The target was a STAS domain-containing protein from Nitrospiria.

Target sequence: MVVSERSLSEHIIVETFVGRFDQHARQDFKWRIDHAITQGYRFVILNMVAVSFIDSAALGWLVLAQRRFQRIGGRLGIIAPTGFVRDILELTEISEWIPIFTSEDEALKTIESTGEPLSES

Starting minibinder sequence: SMTAEEKAAILEKEYKKSHPGVLWASLLAFKKLAKENKGKSEEEKDKMLEDFIEELAKEQVKAEAKAKAEMEAEAGN

Predicted complex (target, then binder):
């Protein structure tokens, strides 16, 4: 289900998904999030431009993943400019939990403006 | 341009065409859950989300099996 990963920096990764984001994508999604955290990424941009469907369980996984990143000082965001999937995200008001972008450039500008949380130790 | 109600009705129709085994009501339940989580502790939020996801998985399996059985009954006899 994940088509590609692209590291933008030591702490920022883009993960691209294609097709249906439903129960069949759960294990691949979980693995990608676990892997990103293990590799030291703090900011994950989910590129869902080519995602054709999303269900409510997947919305739950997205929110739980965002919360995992928040606990380590990071953030997860979504690129969803498509009509149908974007409309589902808006209907469910998932933006209350997860930033939704129309492009990768928009996502990067937001990450750069908020910066990476720093722990001085 | 369309009202929020008109957009939701179109979206419901399209959603039900493309995934008949998925309950539309579960999207509305997610919206309600997100609102109910405001003001709760971080542990409470995680628990509510995990329980929601588990319940949905059970309901989706039931809904898909029921829809399949109904389609087969209509087609078969």
């Amino acid at each position: 289900m994940v088509v590609s990963e692209r590291s933008l920096s030591e702490h920022i990764i883009v993960e691209t998904f294609v097709g249906r984001f439903d129960q069949h994508a759960r294990q691949d999604f979980k693995w990608r999030i676990d892997h990103a955290i293990t590799q030291g990424y703090r900011f994950v941009i989910l590129n869902m431009v080519a995602v054709s469907f999303i269900d409510s369980a997947a919305l739950g996984w997205l929110v739980l993943a965002q919360r995992r990143f928040q606990r380590i000082g990071g953030r997860l965001g979504i690129i969803a400019p498509t009509g149908f999937v974007r409309d589902i995200l808006e209907l469910t008001e998932i933006s209350e939990w997860i930033p939704i972008f129309t492009s990768e450039d928009e996502a990067l500008k937001t990450i750069e403006s908020t910066g990476e949380p720093l722990s001085e130790s | 341009s369309m009202t929020a109600e008109e957009k939701a009705a179109i979206l419901e129709k399209e959603y039900k065409k493309s995934h008949p085994g998925v309950l539309w009501a579960s999207l509305l339940a997610f919206k309600k859950l997100a609102k109910e989580n405001k003001g709760k502790s971080e542990e409470e939020k995680d628990k509510m989300l995990e329980d929601f996801i588990e319940e949905l998985a059970k309901e989706q399996v039931k809904a898909e099996a029921k829809a399949k059985a109904e389609m087969e009954a209509e087609a078969g006899n």

All structures and effects on binding described here were computed predictions rather than measurements.

## Candidate 1

Aspartate in place of Tyr15, leucine in place of Glu42 and phenylalanine in place of Leu49 together hurt predicted binding badly, leaving the starting binder as the incumbent. The original residues had met three target regions: Phe53, Phe84 and Ile88; Arg67; and Val63 and Leu64. No reliable arrangement of the complex emerged, and no single replacement could be blamed.

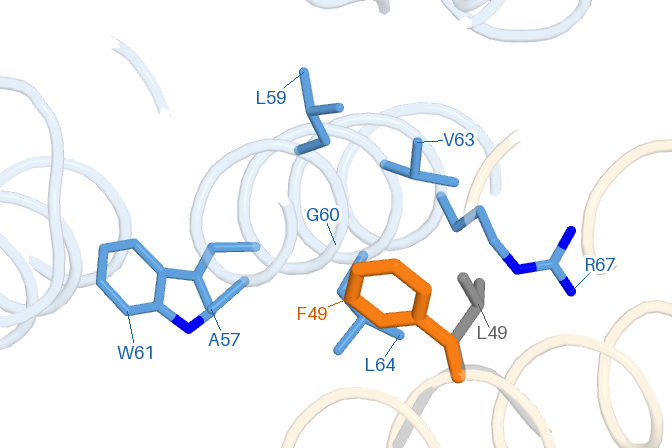
Phenylalanine (orange) in place of Leu49 (gray), overlaid on the earlier pose, with target residues including Val63 and Leu64 in blue. The close-ups each come from a single predicted structure, whose polar contacts are dashed; the text follows the consensus of the predictions, so the two can differ.

## Candidate 2

With lysine in place of Glu42, the binder was expected to bind less strongly. Glutamate had formed a salt bridge and a backbone hydrogen bond with target Arg67, whereas lysine only grazed Arg67 and Arg71. A positive charge probably suited these arginines poorly.

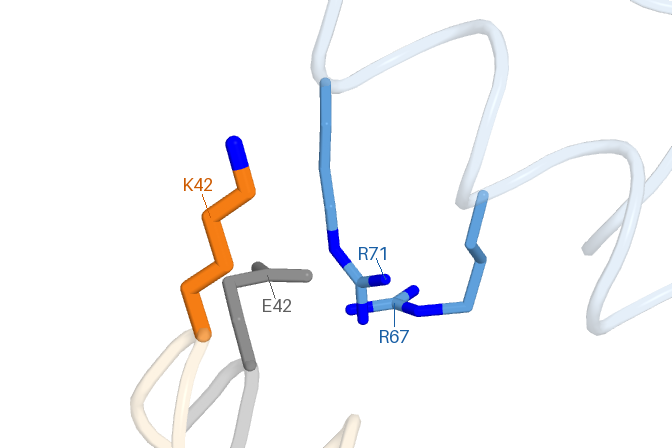
Lysine in place of Glu42, beside target Arg67 and Arg71.

## Candidate 3

With asparagine in place of His19, the modelled complex was about equally stable. This loop position kept its hydrogen bond to target Arg20 and its contact with Phe53, so the amide apparently covered for the ring. It was not adopted.

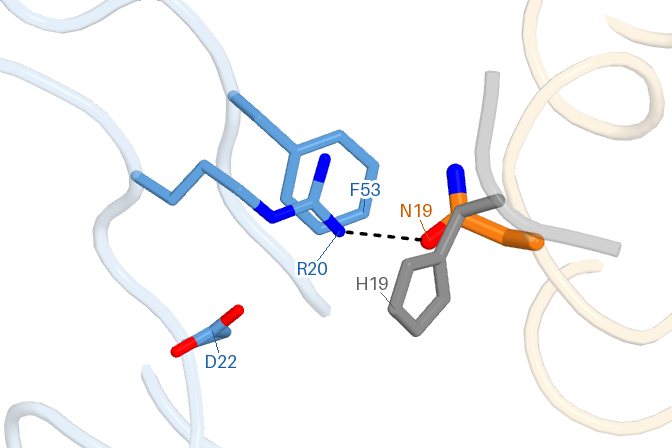
Asparagine in place of His19, near target Arg20 and Phe53.

## Candidate 4

Tyrosine in place of His19 preserved predicted binding. It too hydrogen-bonded to target Arg20 and lay against Phe53, suggesting some freedom in side-chain size here. The incumbent stood.

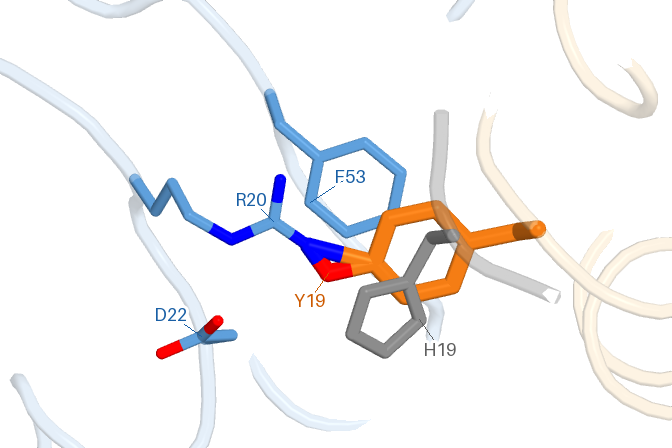
Tyrosine in place of His19, near target Arg20 and Phe53.

## Candidate 5

The candidate with leucine in place of Ile53 paralleled the incumbent in computed binding and was set aside. From the third helix, leucine covered target Gly60, Trp61 and Leu64 as before and added Ala57. Either aliphatic shape seemed to fit this nonpolar patch.

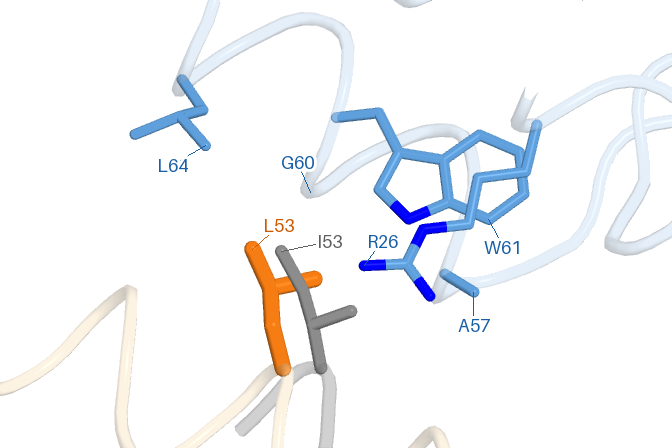
Leucine in place of Ile53, with target Ala57, Gly60, Trp61 and Leu64.

## Candidate 6

Histidine in place of Lys31 helped predicted binding, and this candidate became the incumbent. The second-helix position gave up a salt bridge to target Glu93, stayed against Thr92 and Glu93, and gained a hydrogen bond to the backbone of Leu91. A compact ring bonded to backbone may have anchored it better than a flexible lysine. First-helix contacts also shifted, with binder Ala8 reaching target Leu91 and binder Tyr15 bonding to the backbone of target Phe84.

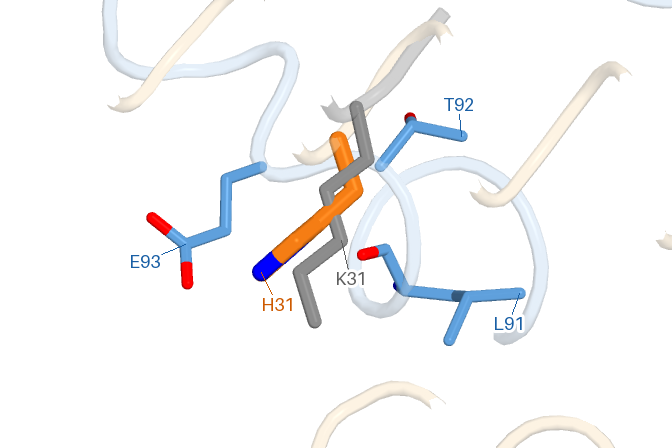
Histidine in place of Lys31, beside target Leu91, Thr92 and Glu93.

## Candidate 7

Given arginine in place of His19, leucine in place of Ser26 and serine in place of Glu64, the binder was expected to bind far less strongly. In the incumbent, His19 had rested on target Phe84, Ser26 had brushed target Ser56, and Glu64 had lacked a steady partner. The candidate could not be placed reliably on the target, leaving the cause unresolved.

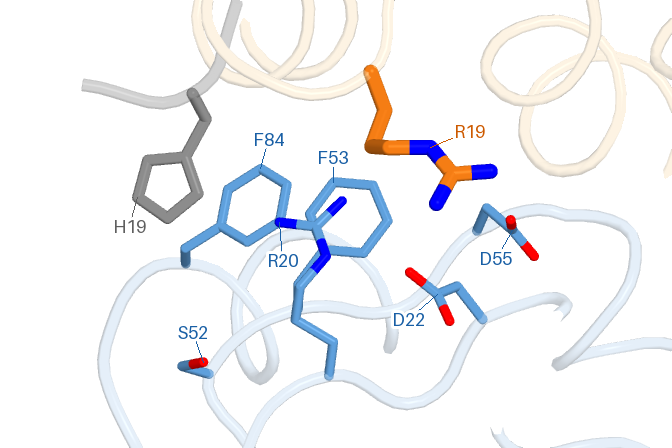
Arginine in place of His19, overlaid on the earlier pose near target Arg20, Phe53 and Phe84.

## Candidate 8

With leucine in place of Ala34, the modelled complex was less stable. Both residues touched target Trp97 from the second helix, so the local contact did not explain the decline. Farther away, the new contacts of binder Ala8 and Tyr15 disappeared.

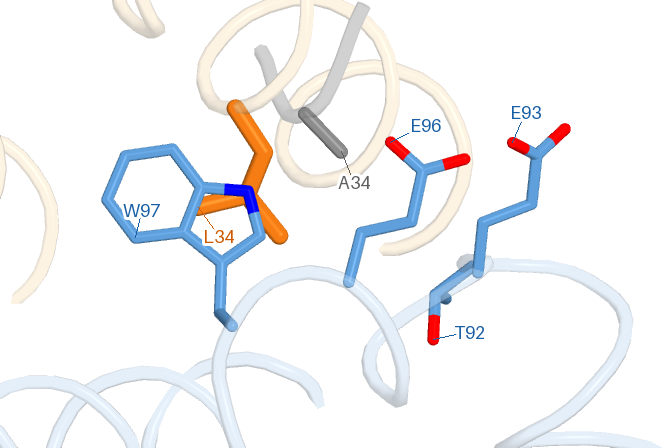
Leucine in place of Ala34, near target Glu96 and Trp97.

## Candidate 9

Serine in place of Leu23 greatly diminished predicted binding. Neither residue steadily touched the target from this loop, yet binder Ala8 and Tyr15 again lost their recent contacts. Leucine may have supported the binder's own fold in a way that a small polar residue could not.

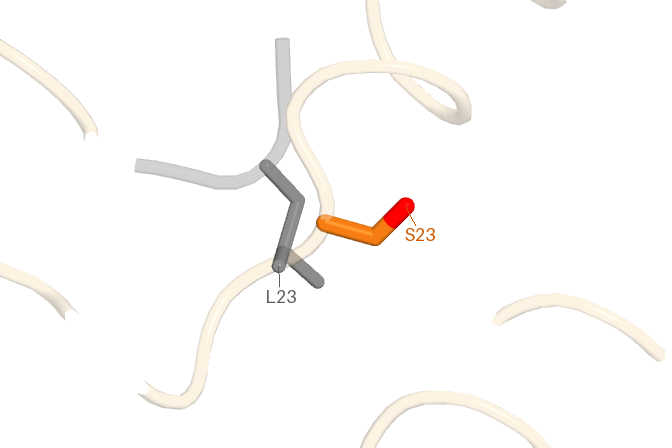
Serine in place of Leu23, with no target residue near enough to draw.

## Candidate 10

The candidate with alanine in place of Leu56 outperformed the incumbent in predicted binding and succeeded it. Alanine still met target Ser56 and Ala57, while binder Phe30, Phe52 and Ile53 gained contacts with target Trp97, Ser56 and Trp61, respectively. Less bulk plausibly let the third helix settle closer.

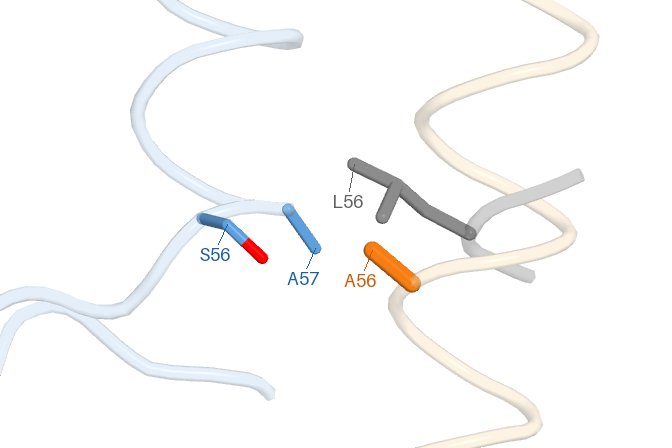
Alanine in place of binder Leu56, facing target Ser56 and Ala57.

## Candidate 11

Aspartate in place of Ile53 hurt computed binding severely. It formed salt bridges with target Arg26 and Lys30 but abandoned Gly60, Trp61 and Leu64. The charge pairs apparently could not repay the lost hydrophobic packing, which leucine had maintained.

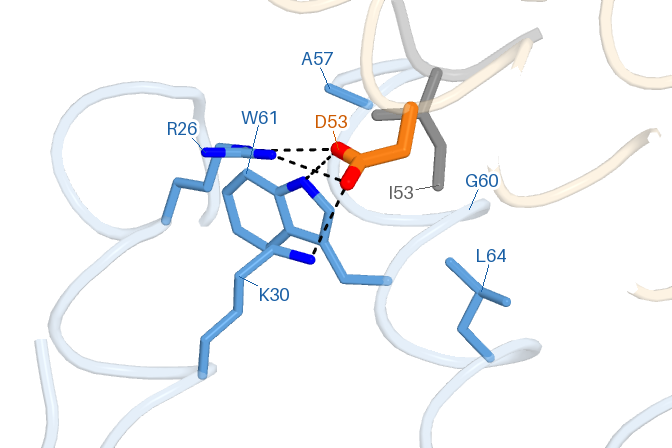
Aspartate in place of Ile53, with target Arg26, Lys30, Trp61 and Leu64.

## Candidate 12

With tyrosine in place of His19, now on the newer incumbent, the binder was expected to bind about as strongly. Tyrosine kept the contact with target Phe84 and added Phe53 and a hydrogen bond to the backbone of Ser52. The extra contacts brought no clear benefit, and histidine stayed.

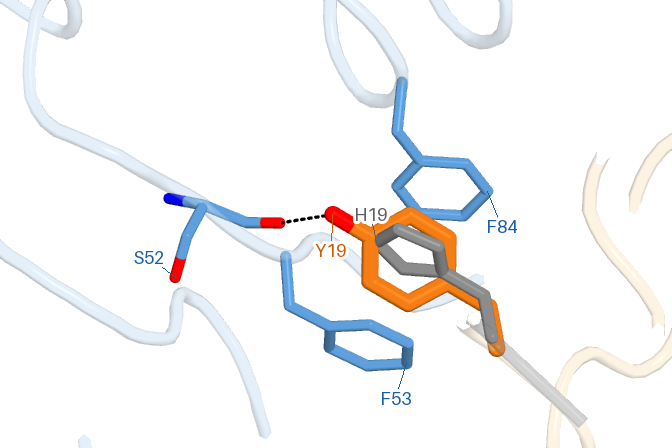
Tyrosine in place of His19, near target Ser52, Phe53 and Phe84.

## Candidate 13

With leucine in place of Ala34, isoleucine in place of Lys45 and phenylalanine in place of Leu49, the modelled complex was more stable, and all three were carried forward. Leu34 reached target Ile94 as well as Trp97. In the third helix, Ile45 lay against target Arg67 without lysine's like charge, and Phe49 kept the contacts with target Val63 and Leu64. Relieved repulsion and fuller packing were both plausible, but no replacement could be credited separately, and Leu34 alone had been unfavorable earlier.

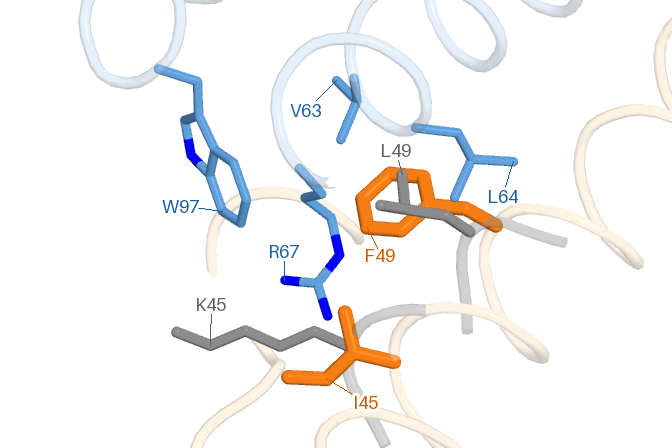
Phenylalanine in place of Leu49 and isoleucine in place of Lys45, with target Val63, Leu64, Arg67 and Trp97.

## Candidate 14

Aspartate in place of Glu42, methionine in place of Ile45 and leucine in place of Phe49 together preserved predicted binding. Asp42 still paired with target Arg67 and Arg71, Met45 touched target Arg67 and Trp97, and Leu49 covered target Val63 and Leu64. Each position kept its chemical character, which probably explained the tie. The incumbent remained.

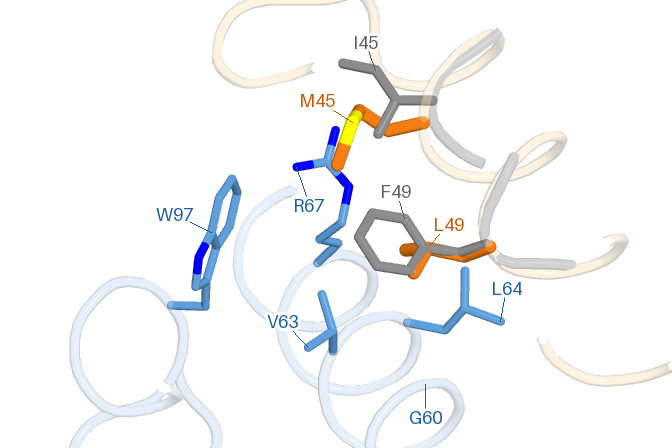
Leucine in place of Phe49 and methionine in place of Ile45, with target Val63, Leu64, Arg67 and Trp97.

## Candidate 15

The candidate with asparagine in place of Ile45 fell far short of the incumbent in predicted binding. Asparagine still touched target Arg67, but binder Ala8 and Tyr15 lost contacts. A short polar amide may have packed less well against arginine's hydrocarbon stem than isoleucine, methionine or lysine's long chain.

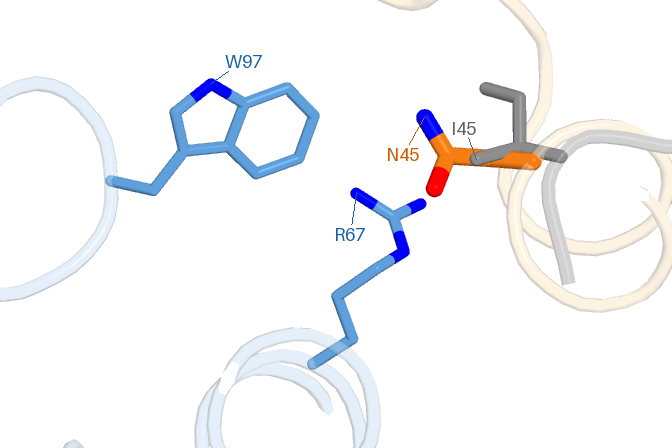
Asparagine in place of Ile45, near target Arg67 and Trp97.

## Candidate 16

Leucine in place of Asn37 was neutral for computed binding and was not kept. Both residues leaned on target Trp97 from a loop, where greater hydrophobicity seemed to add little.

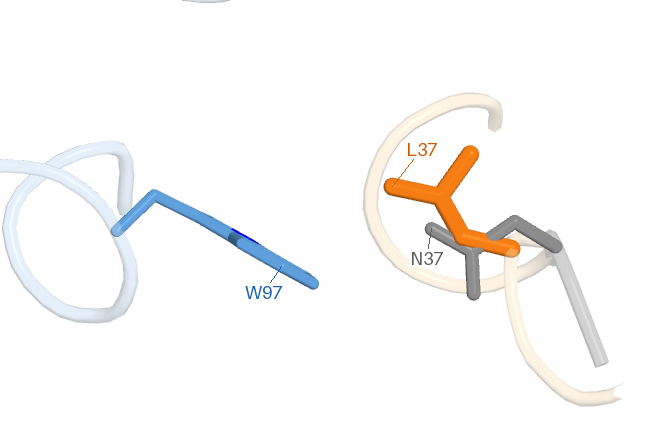
Leucine in place of Asn37, beside target Trp97.

## Candidate 17

With lysine in place of Glu14, the binder was expected to bind about as strongly, and the incumbent stood. A like-charge encounter with target Asp87 became a salt bridge. Water may have screened this first-helix pairing enough to make its sign unimportant.

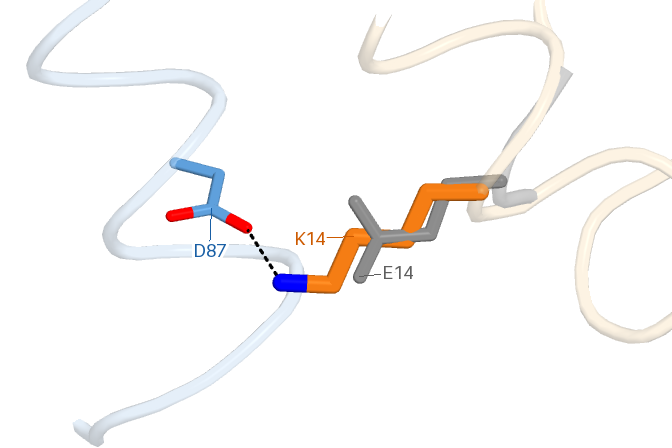
Lysine in place of Glu14, beside target Asp87.

## Candidate 18

With isoleucine in place of Glu42, the modelled complex was less stable. Isoleucine rested against target Arg67 but forfeited the salt bridges to Arg67 and Arg71. Alongside the lysine and aspartate results, this pointed to a preference for an acid at this third-helix position.

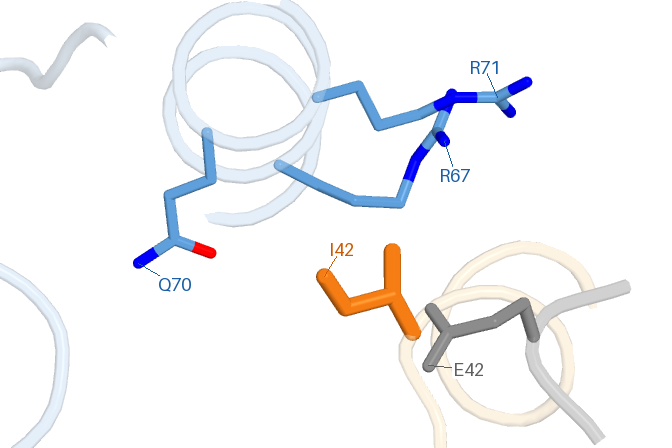
Isoleucine in place of Glu42, near target Arg67, Gln70 and Arg71.

## Candidate 19

Leucine in place of Lys7 preserved predicted binding and was not adopted. It settled against target Leu91, which lysine had only skimmed, but this first-helix contact was perhaps too peripheral to matter.

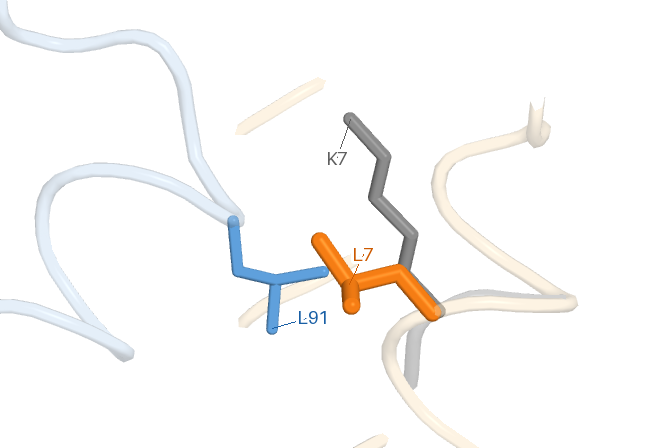
Leucine in place of Lys7, beside target Leu91.

## The overall best

Candidate 13 ranked highest, far above the start in predicted binding, and its interface was modelled with confidence. It differed from the start by His31, Leu34, Ile45, Phe49 and Ala56.

Final sequence: SMTAEEKAAILEKEYKKSHPGVLWASLLAFHKLLKENKGKSEEEIDKMFEDFIEEAAKEQVKAEAKAKAEMEAEAGN

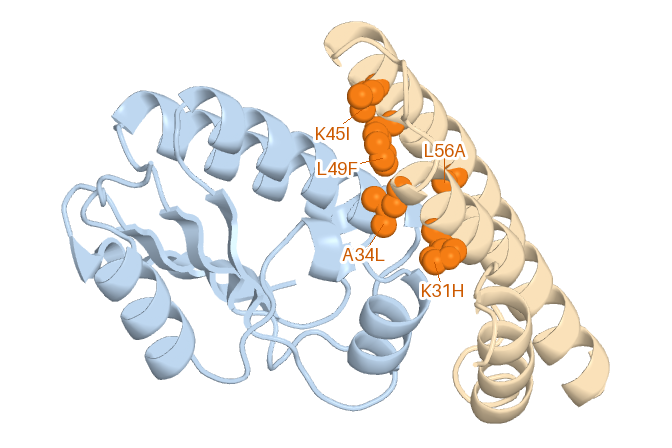
The final complex, with the target pale blue, the binder pale orange and side chains that differ from the start as orange spheres.

## What the target wanted

The predictions favored a hydrophobic center. Binder Phe30 and Leu34 together covered target Leu59, Val63, Ile94 and Trp97, while phenylalanine or leucine at binder position 49 and isoleucine or leucine at 53 covered target Gly60, Trp61, Val63 and Leu64. Binder Tyr15 and Trp24 extended the interface around target Phe84, though neither was tested alone.

Around that center, the predictions favored small alanine at binder position 56, histidine at 31 within hydrogen-bonding reach of the target backbone, an acid at 42 facing target Arg67 and Arg71, and a nonpolar side chain at 45. Binder positions 7, 14, 19 and 37 tolerated the single replacements tried. The choices to avoid were aspartate at 53, asparagine at 45, loss of the acid at 42, and serine in place of Leu23, a residue that mattered even without steadily touching the target.